Q: The target is a GNAT acetyltransferase domain-containing protein from Hyphomicrobiales: MTTPKIEPPCPIAAAHDRTPFGCGNPVLDDWLKQRALSSEGRSARTYVLCSGETVIGYYCLATGAEKRVGMPKKIRQGNPDPVPLIIIGRLAVDSRFHGQGLGAALLKDALTRAAAASEIVGARAVLVHAIDDKAVAFYAKAQFVEFPGGSRTMFLPIETLLAAISKE

The starting minibinder is: MSVSEQLEELKREVIRFYYDFRRKGFEITASFIRELRSHAKRFRRLYREAGEKDERVLREILFYFFKILDGIKDGPRQ

Predicted complex (target, then binder):
Amino acid sequence: MTTPKIEPPCPIAAAHDRTPFGCGNPVLDDWLKQRALSSEGRSARTYVLCSGETVIGYYCLATGAEKRVGMPKKIRQGNPDPVPLIIIGRLAVDSRFHGQGLGAALLKDALTRAAAASEIVGARAVLVHAIDDKAVAFYAKAQFVEFPGGSRTMFLPIETLLAAISKE
Amino acid sequence: MSVSEQLEELKREVIRFYYDFRRKGFEITASFIRELRSHAKRFRRLYREAGEKDERVLREILFYFFKILDGIKDGPRQ
Repeated sequence: MTTPKIEPPCPIAAAHDRTPFGCGNPVLDDWLKQRALSSEGRSARTYVLCSGETVIGYYCLATGAEKRVGMPKKIRQGNPDPVPLIIIGRLAVDSRFHGQGLGAALLKDALTRAAAASEIVGARAVLVHAIDDKAVAFYAKAQFVEFPGGSRTMFLPIETLLAAISKE
Repeated sequence: MSVSEQLEELKREVIRFYYDFRRKGFEITASFIRELRSHAKRFRRLYREAGEKDERVLREILFYFFKILDGIKDGPRQ
């Protein structure tokens, strides 16, 4: 059995087939199918991982800011208020393709784009909201650190990201 | 001009800058780099002064910076 080659993540386009996508979370499935393309230019930028033309994973990048006072010291020191951030708003892999490292590949691509953006626009960290403890563990392996209080809001300081990229 | 008005002006300039970049086939020149850095510097300054009412325009400007960065990374191939 052959599977079409998996291409690197690229910006979402109308030609991408989102219909069969299912990651096990209907909120994430429905957003990709119904909202992602129409959200381009408004709230988020969506990047898709495809096998052929079929979407098998995606993430979205957005921007935001958070009050300095609520952040850990290593983000706050020397940074403006509010602190500019890059947010990975969503990241999902089709259930049929779990267990193949595709989530990590998507995250690596997202962080590469975030690093480039940070050098231009002055973002100080990447922020995610992990949906459950499994997601917390996933992001923690990439050096994201949870905010105090168990909210599953996690951050990766840009300096940590840049250091990791330069070792590769 | 107010911070909000300056942000709307910057938004228009960054959008125009992106479409000029696209129209020229994503050509990267010294003047392109200087202009990009100038827009980024102005954005960082205004971001520090922006309030909650400016959140939408800030997101719009950053979205176009992402489109510019995508063009730098992928060029005319994409």

Where do they meet?

A: The binder's second and third helices cover a hydrophobic patch around the target's Ile86, Ala117, Ile120 and Val121, beside its charged Glu40, Arg45 and Arg113. All structures and binding outcomes here are computed, not measured. Each step alters the template, the best binder so far.

Q: The binder's Leu62 touches the target's Thr63 and Val121. Is predicted binding lower or higher with phenylalanine in its place?

A: Higher. The ring also reaches the target's Ala62 and Ile86, probably filling the patch better. It joins the template.

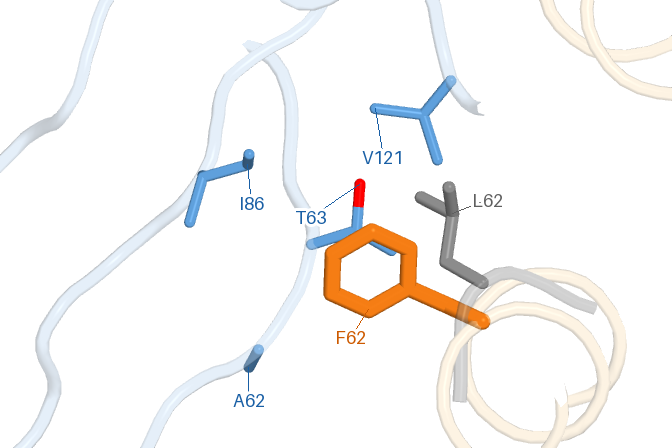
Phenylalanine in place of Leu62 by the target's Ala62, Thr63, Ile86 and Val121, with the old side chain gray, the new orange and target residues blue. Throughout, dashed lines are the polar contacts of just the one model drawn; the discussion ignores those that don't recur across predictions.

Q: Ala40 rests on the target's Ile120, and Phe63 on its Glu40, Gly41 and Arg45. With glycine and tyrosine respectively, is the variant predicted to bind more tightly?

A: Yes, far more tightly, and both are kept. Gly40 only grazes the target, while Tyr63 hydrogen-bonds to Glu40 and Arg45. Its hydroxyl plausibly suits this polar edge, though neither replacement is tested alone.

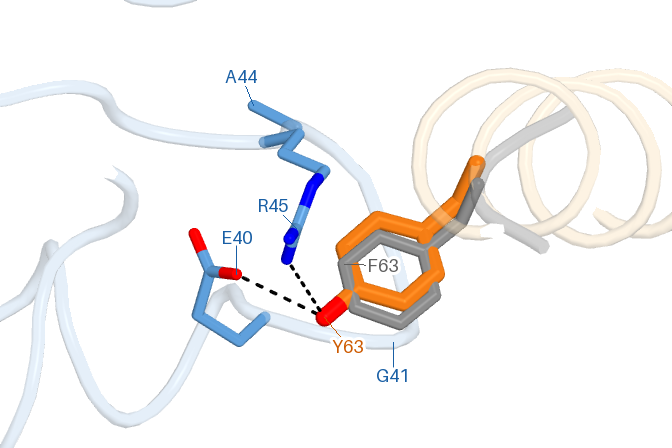
Tyrosine in place of Phe63, with the target's Glu40, Gly41, Ala44 and Arg45.

Q: Asp70 forms salt bridges with the target's Arg45 and Arg113 and hydrogen-bonds to its Tyr47. What's the predicted verdict on asparagine there?

A: Very unfavourable, so the template stands. No reliable binding arrangement emerges. Asparagine is similar in size but neutral, suggesting that the charge matters.

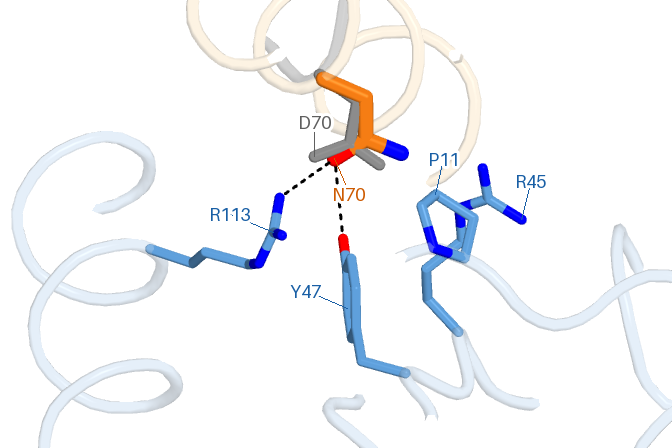
Asparagine in place of Asp70, with the target's Arg45, Tyr47 and Arg113.

Q: Phe43 touches the target's Val121, and Arg59 its Ser43. What do tyrosine at 43 and glutamine at 59 do to the complex's predicted strength?

A: They strengthen it, and both stay. Tyr43 retains Val121, while Gln59 hydrogen-bonds to the backbone of the target's Thr63. That bond may help, but the credit can't be divided.

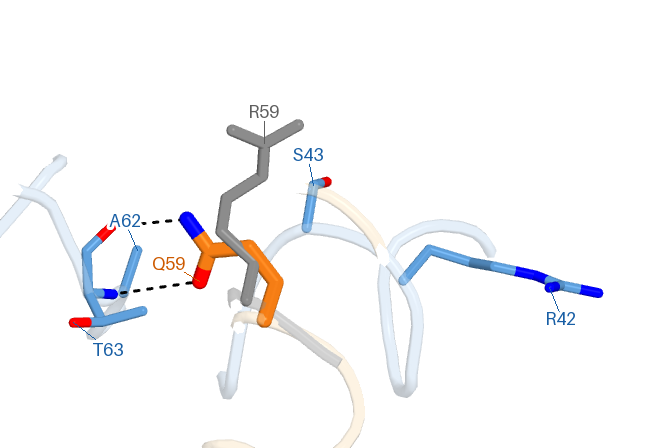
Glutamine in place of Arg59, with the target's Ser43 and Thr63.

Q: Arg44 hydrogen-bonds to the target's Glu119 backbone and lies along its Ile120, Val121 and Gly122; Glu60 skims its Gly41 and Arg42. Good or bad for predicted binding: histidine at 44 with methionine at 60?

A: Neither, so neither is adopted. His44 bonds to the Val121 backbone instead, perhaps compensating, and Met60 remains peripheral.

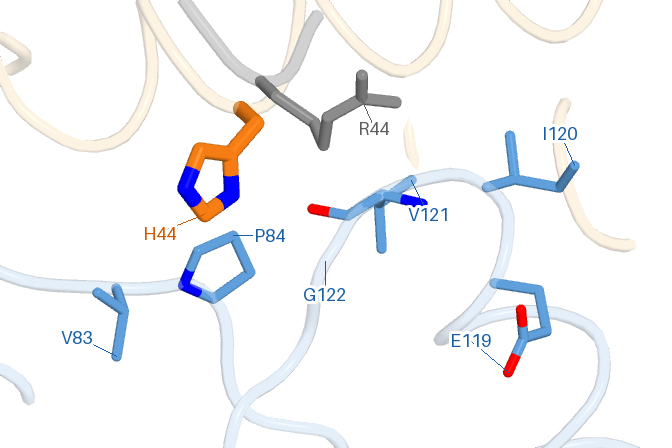
Histidine in place of Arg44, with target residues Glu119 through Gly122.

Q: Tyr63 hydrogen-bonds to the target's Glu40, and Leu69 touches its Ala117. Is predicted binding lower or higher with tryptophan at 63 and arginine at 69?

A: Much lower, with no dependable placement, and both are dropped. Tryptophan may be too bulky, or arginine ill-suited to a hydrophobic surface; either could be responsible.

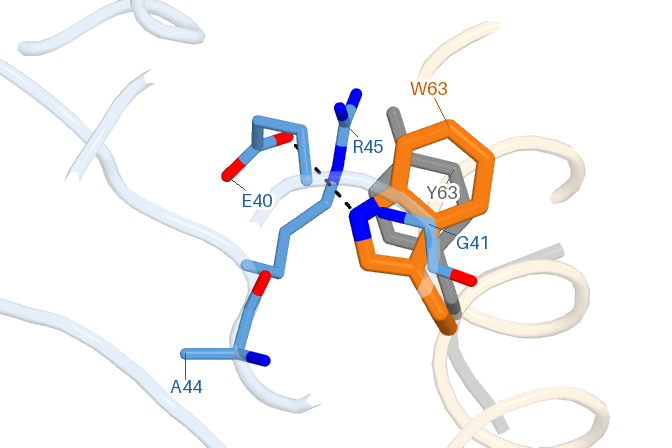
Tryptophan in place of Tyr63, with the target's Glu40, Gly41 and Arg45.

Q: Phe66 contacts the target's Leu61, Arg113 and Ala117. With leucine in its place, is binding predicted to be tighter than the template's?

A: Yes, tighter, and it is carried forward. Leu66 touches the target's Arg45 and Leu61, and the binder's Tyr47 gains a hydrogen bond to the target's Ala65 backbone. The smaller side chain may let the helices settle better.

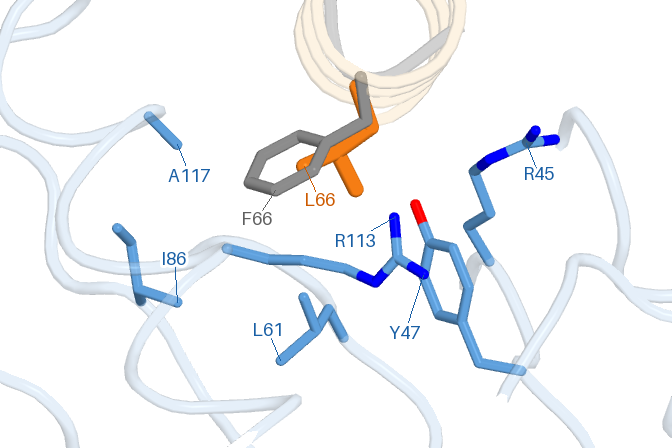
Leucine in place of Phe66, with the target's Arg45, Leu61, Arg113 and Ala117.

Q: Arg37 and Glu49 have no lasting contact with the target. What's the predicted verdict on tyrosine and glutamine, respectively?

A: Neutral, and the template is unchanged. Tyr37 reaches the target's Ile120, apparently adding little, while Gln49 stays clear.

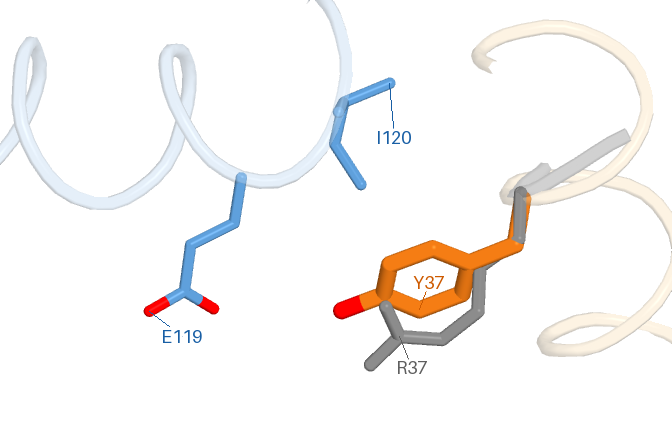
Tyrosine in place of Arg37, with the target's Glu119 and Ile120.

Q: Glu60 lies just within reach of the target's Gly41 and Arg42. What does glutamine alone there do to predicted strength?

A: Nothing notable, so it isn't kept. Gln60 brushes the same residues, suggesting that this charge contributes little.

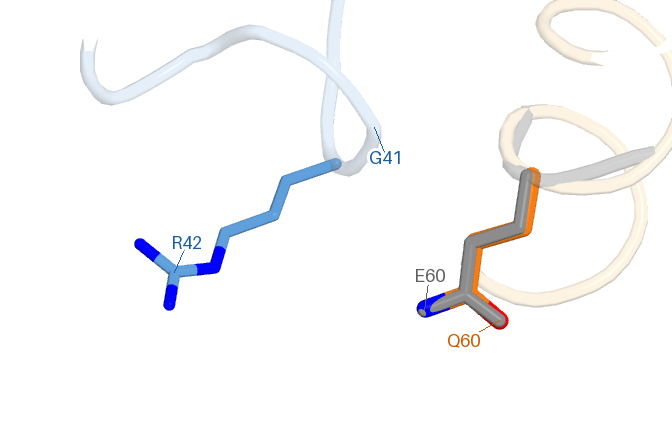
Glutamine in place of Glu60, with the target's Gly41 and Arg42.

Q: Leu36 sits on the target's Ile120, and Glu55 forms a salt bridge with its Arg68. Good or bad for predicted binding: arginine at 36 with aspartate at 55?

A: Very bad; the binder's position becomes uncertain, and both are discarded. Arginine may put charge against a hydrophobic residue, or the shorter aspartate may miss Arg68.

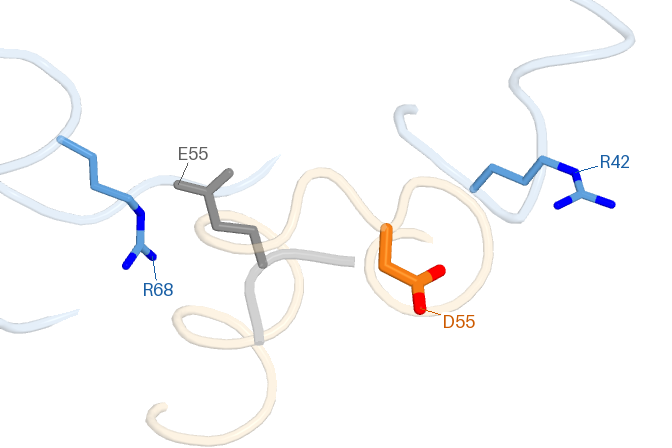
Aspartate in place of Glu55, overlaid on the earlier pose, with the target's Arg42 and Arg68.

Q: Val57 makes no steady contact, and Glu60 grazes the target. Is predicted binding lower or higher with isoleucine at 57 and glutamine at 60?

A: Neither; essentially the same, so the template stays. Ile57 doesn't engage the target, and Gln60 scarcely does.

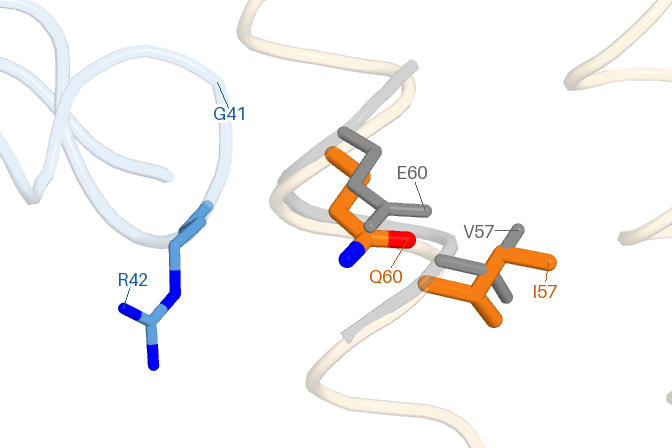
Isoleucine in place of Val57 and glutamine in place of Glu60, with the target's Gly41 and Arg42.

Q: The binder's Tyr47 hydrogen-bonds to the backbone of the target's Gly64 and Ala65, and touches its Ala65, Val83 and Pro84. Is the phenylalanine variant predicted to bind more tightly?

A: No, about as tightly, and tyrosine remains. Phe47 loses the hydrogen bonds but still meets Ala65 and Pro84, so the ring may matter more than the hydroxyl.

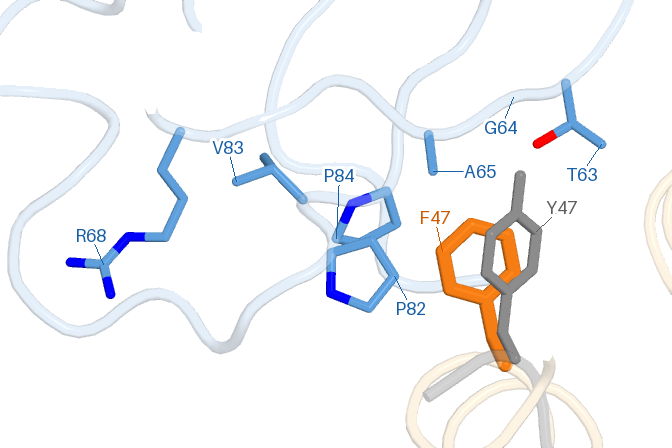
Phenylalanine in place of the binder's Tyr47, with the target's Gly64, Ala65, Val83 and Pro84.

Q: Tyr64 has no consistent target contact, and Glu60 only a marginal one. What's the predicted verdict on tryptophan at 64 with glutamine at 60?

A: Neutral; neither is retained. Trp64 finds no partner and Gln60 stays marginal, which probably explains it.

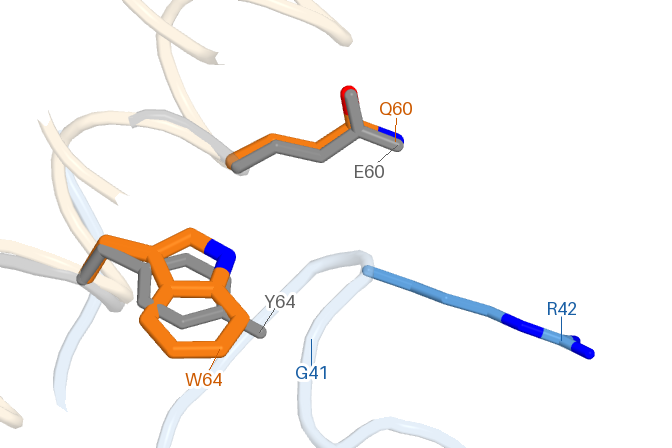
Glutamine in place of Glu60 and tryptophan in place of Tyr64, with the target's Gly41 and Arg42.

Q: Asp74 also lacks a steady contact. What does tyrosine in its place do to predicted strength?

A: Nothing notable, so it is left out. Tyr74 touches the target's Pro11 and hydrogen-bonds to its Arg113 and Pro9 backbone. The contacts don't explain why no gain follows.

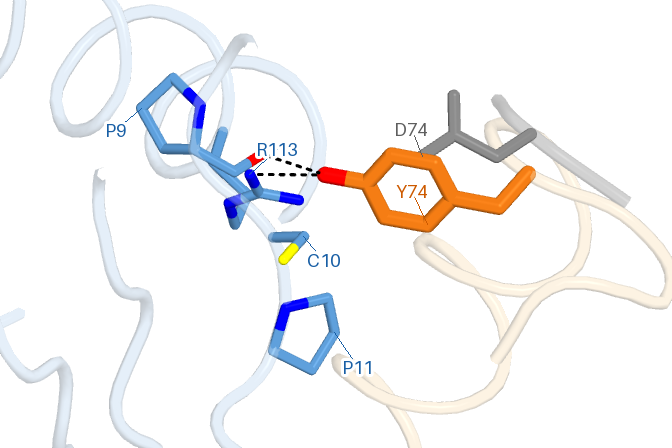
Tyrosine in place of Asp74, with the target's Pro9, Pro11 and Arg113.

Q: Gln59 hydrogen-bonds to the target's Thr63 backbone, and Tyr63 to its Glu40 and Arg45. Good or bad for predicted binding: threonine at 59 with glutamate at 63?

A: Very bad, and the template holds. Thr59 loses its bond and touches the target's Ser43. Glu63 bonds to the target's Gly41 and Ala44 backbone but brings negative charge near Glu40. Repulsion, the lost ring and the lost bonds could all contribute.

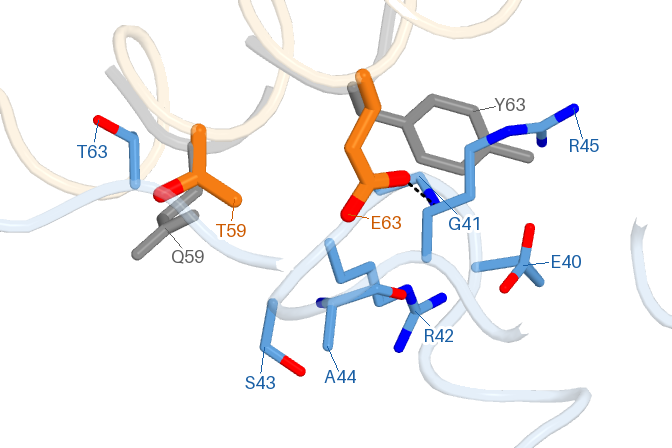
Threonine in place of Gln59 and glutamate in place of Tyr63, with the target's Glu40, Gly41, Ser43, Ala44 and Thr63.

Q: Asp70 still pairs with the target's Arg45, Arg113 and Tyr47. Is predicted binding lower or higher with valine in its place?

A: Far lower, so aspartate stays. Val70 makes no lasting contact. As with asparagine, losing the negative charge is the likely cause.

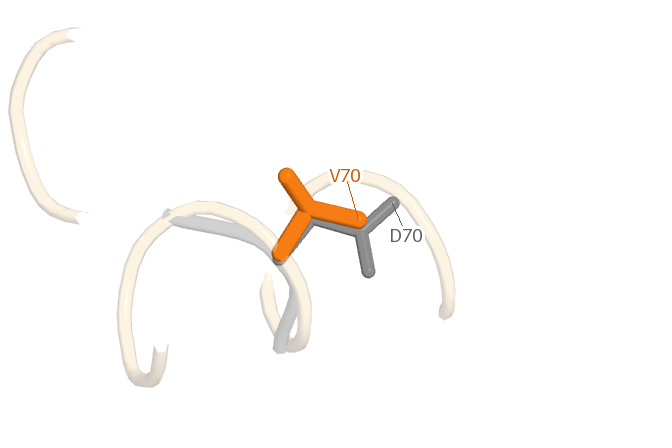
Valine in place of Asp70, with the old binder overlaid on the new pose and no target residue close enough to draw.

Q: Which design comes out best?

A: The template with Gly40, Tyr43, Gln59, Phe62, Tyr63 and Leu66, which has a confidently modelled interface and far better predicted binding than the start: MSVSEQLEELKREVIRFYYDFRRKGFEITASFIRELRSHGKRYRRLYREAGEKDERVLQEIFYYFLKILDGIKDGPRQ

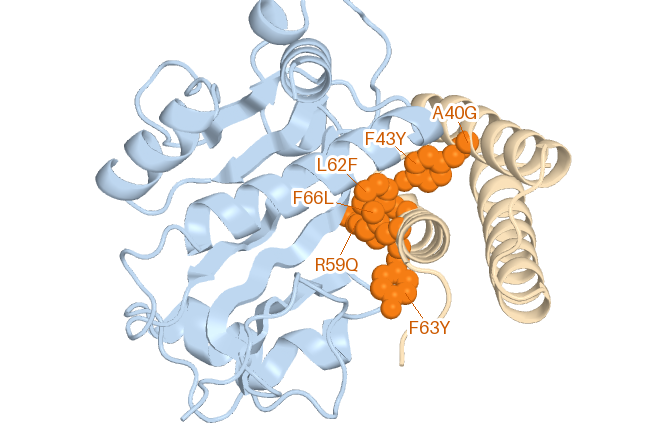
The whole final complex, target pale blue and binder pale orange, with side chains that differ from the start as orange spheres.

Q: What does this target want from a binder?

A: The predictions favor aspartate at 70, between the target's Arg45 and Arg113, and phenylalanine at 62 with leucine at 66 on the hydrophobic patch. Binder residues Leu36, Phe65 and Leu69 cover the target's Ile120, and either tyrosine or phenylalanine serves at 47. On evidence from paired replacements only, they also favor tyrosine at 63, glutamine at 59 and glutamate at 55, each with a polar partner on the target.

They argue against a neutral residue at 70 and, less certainly, against arginine at 36 or 69 and tryptophan or glutamate at 63. The replacements tried at peripheral positions 37, 49, 57, 60, 64 and 74 offer no predicted gain.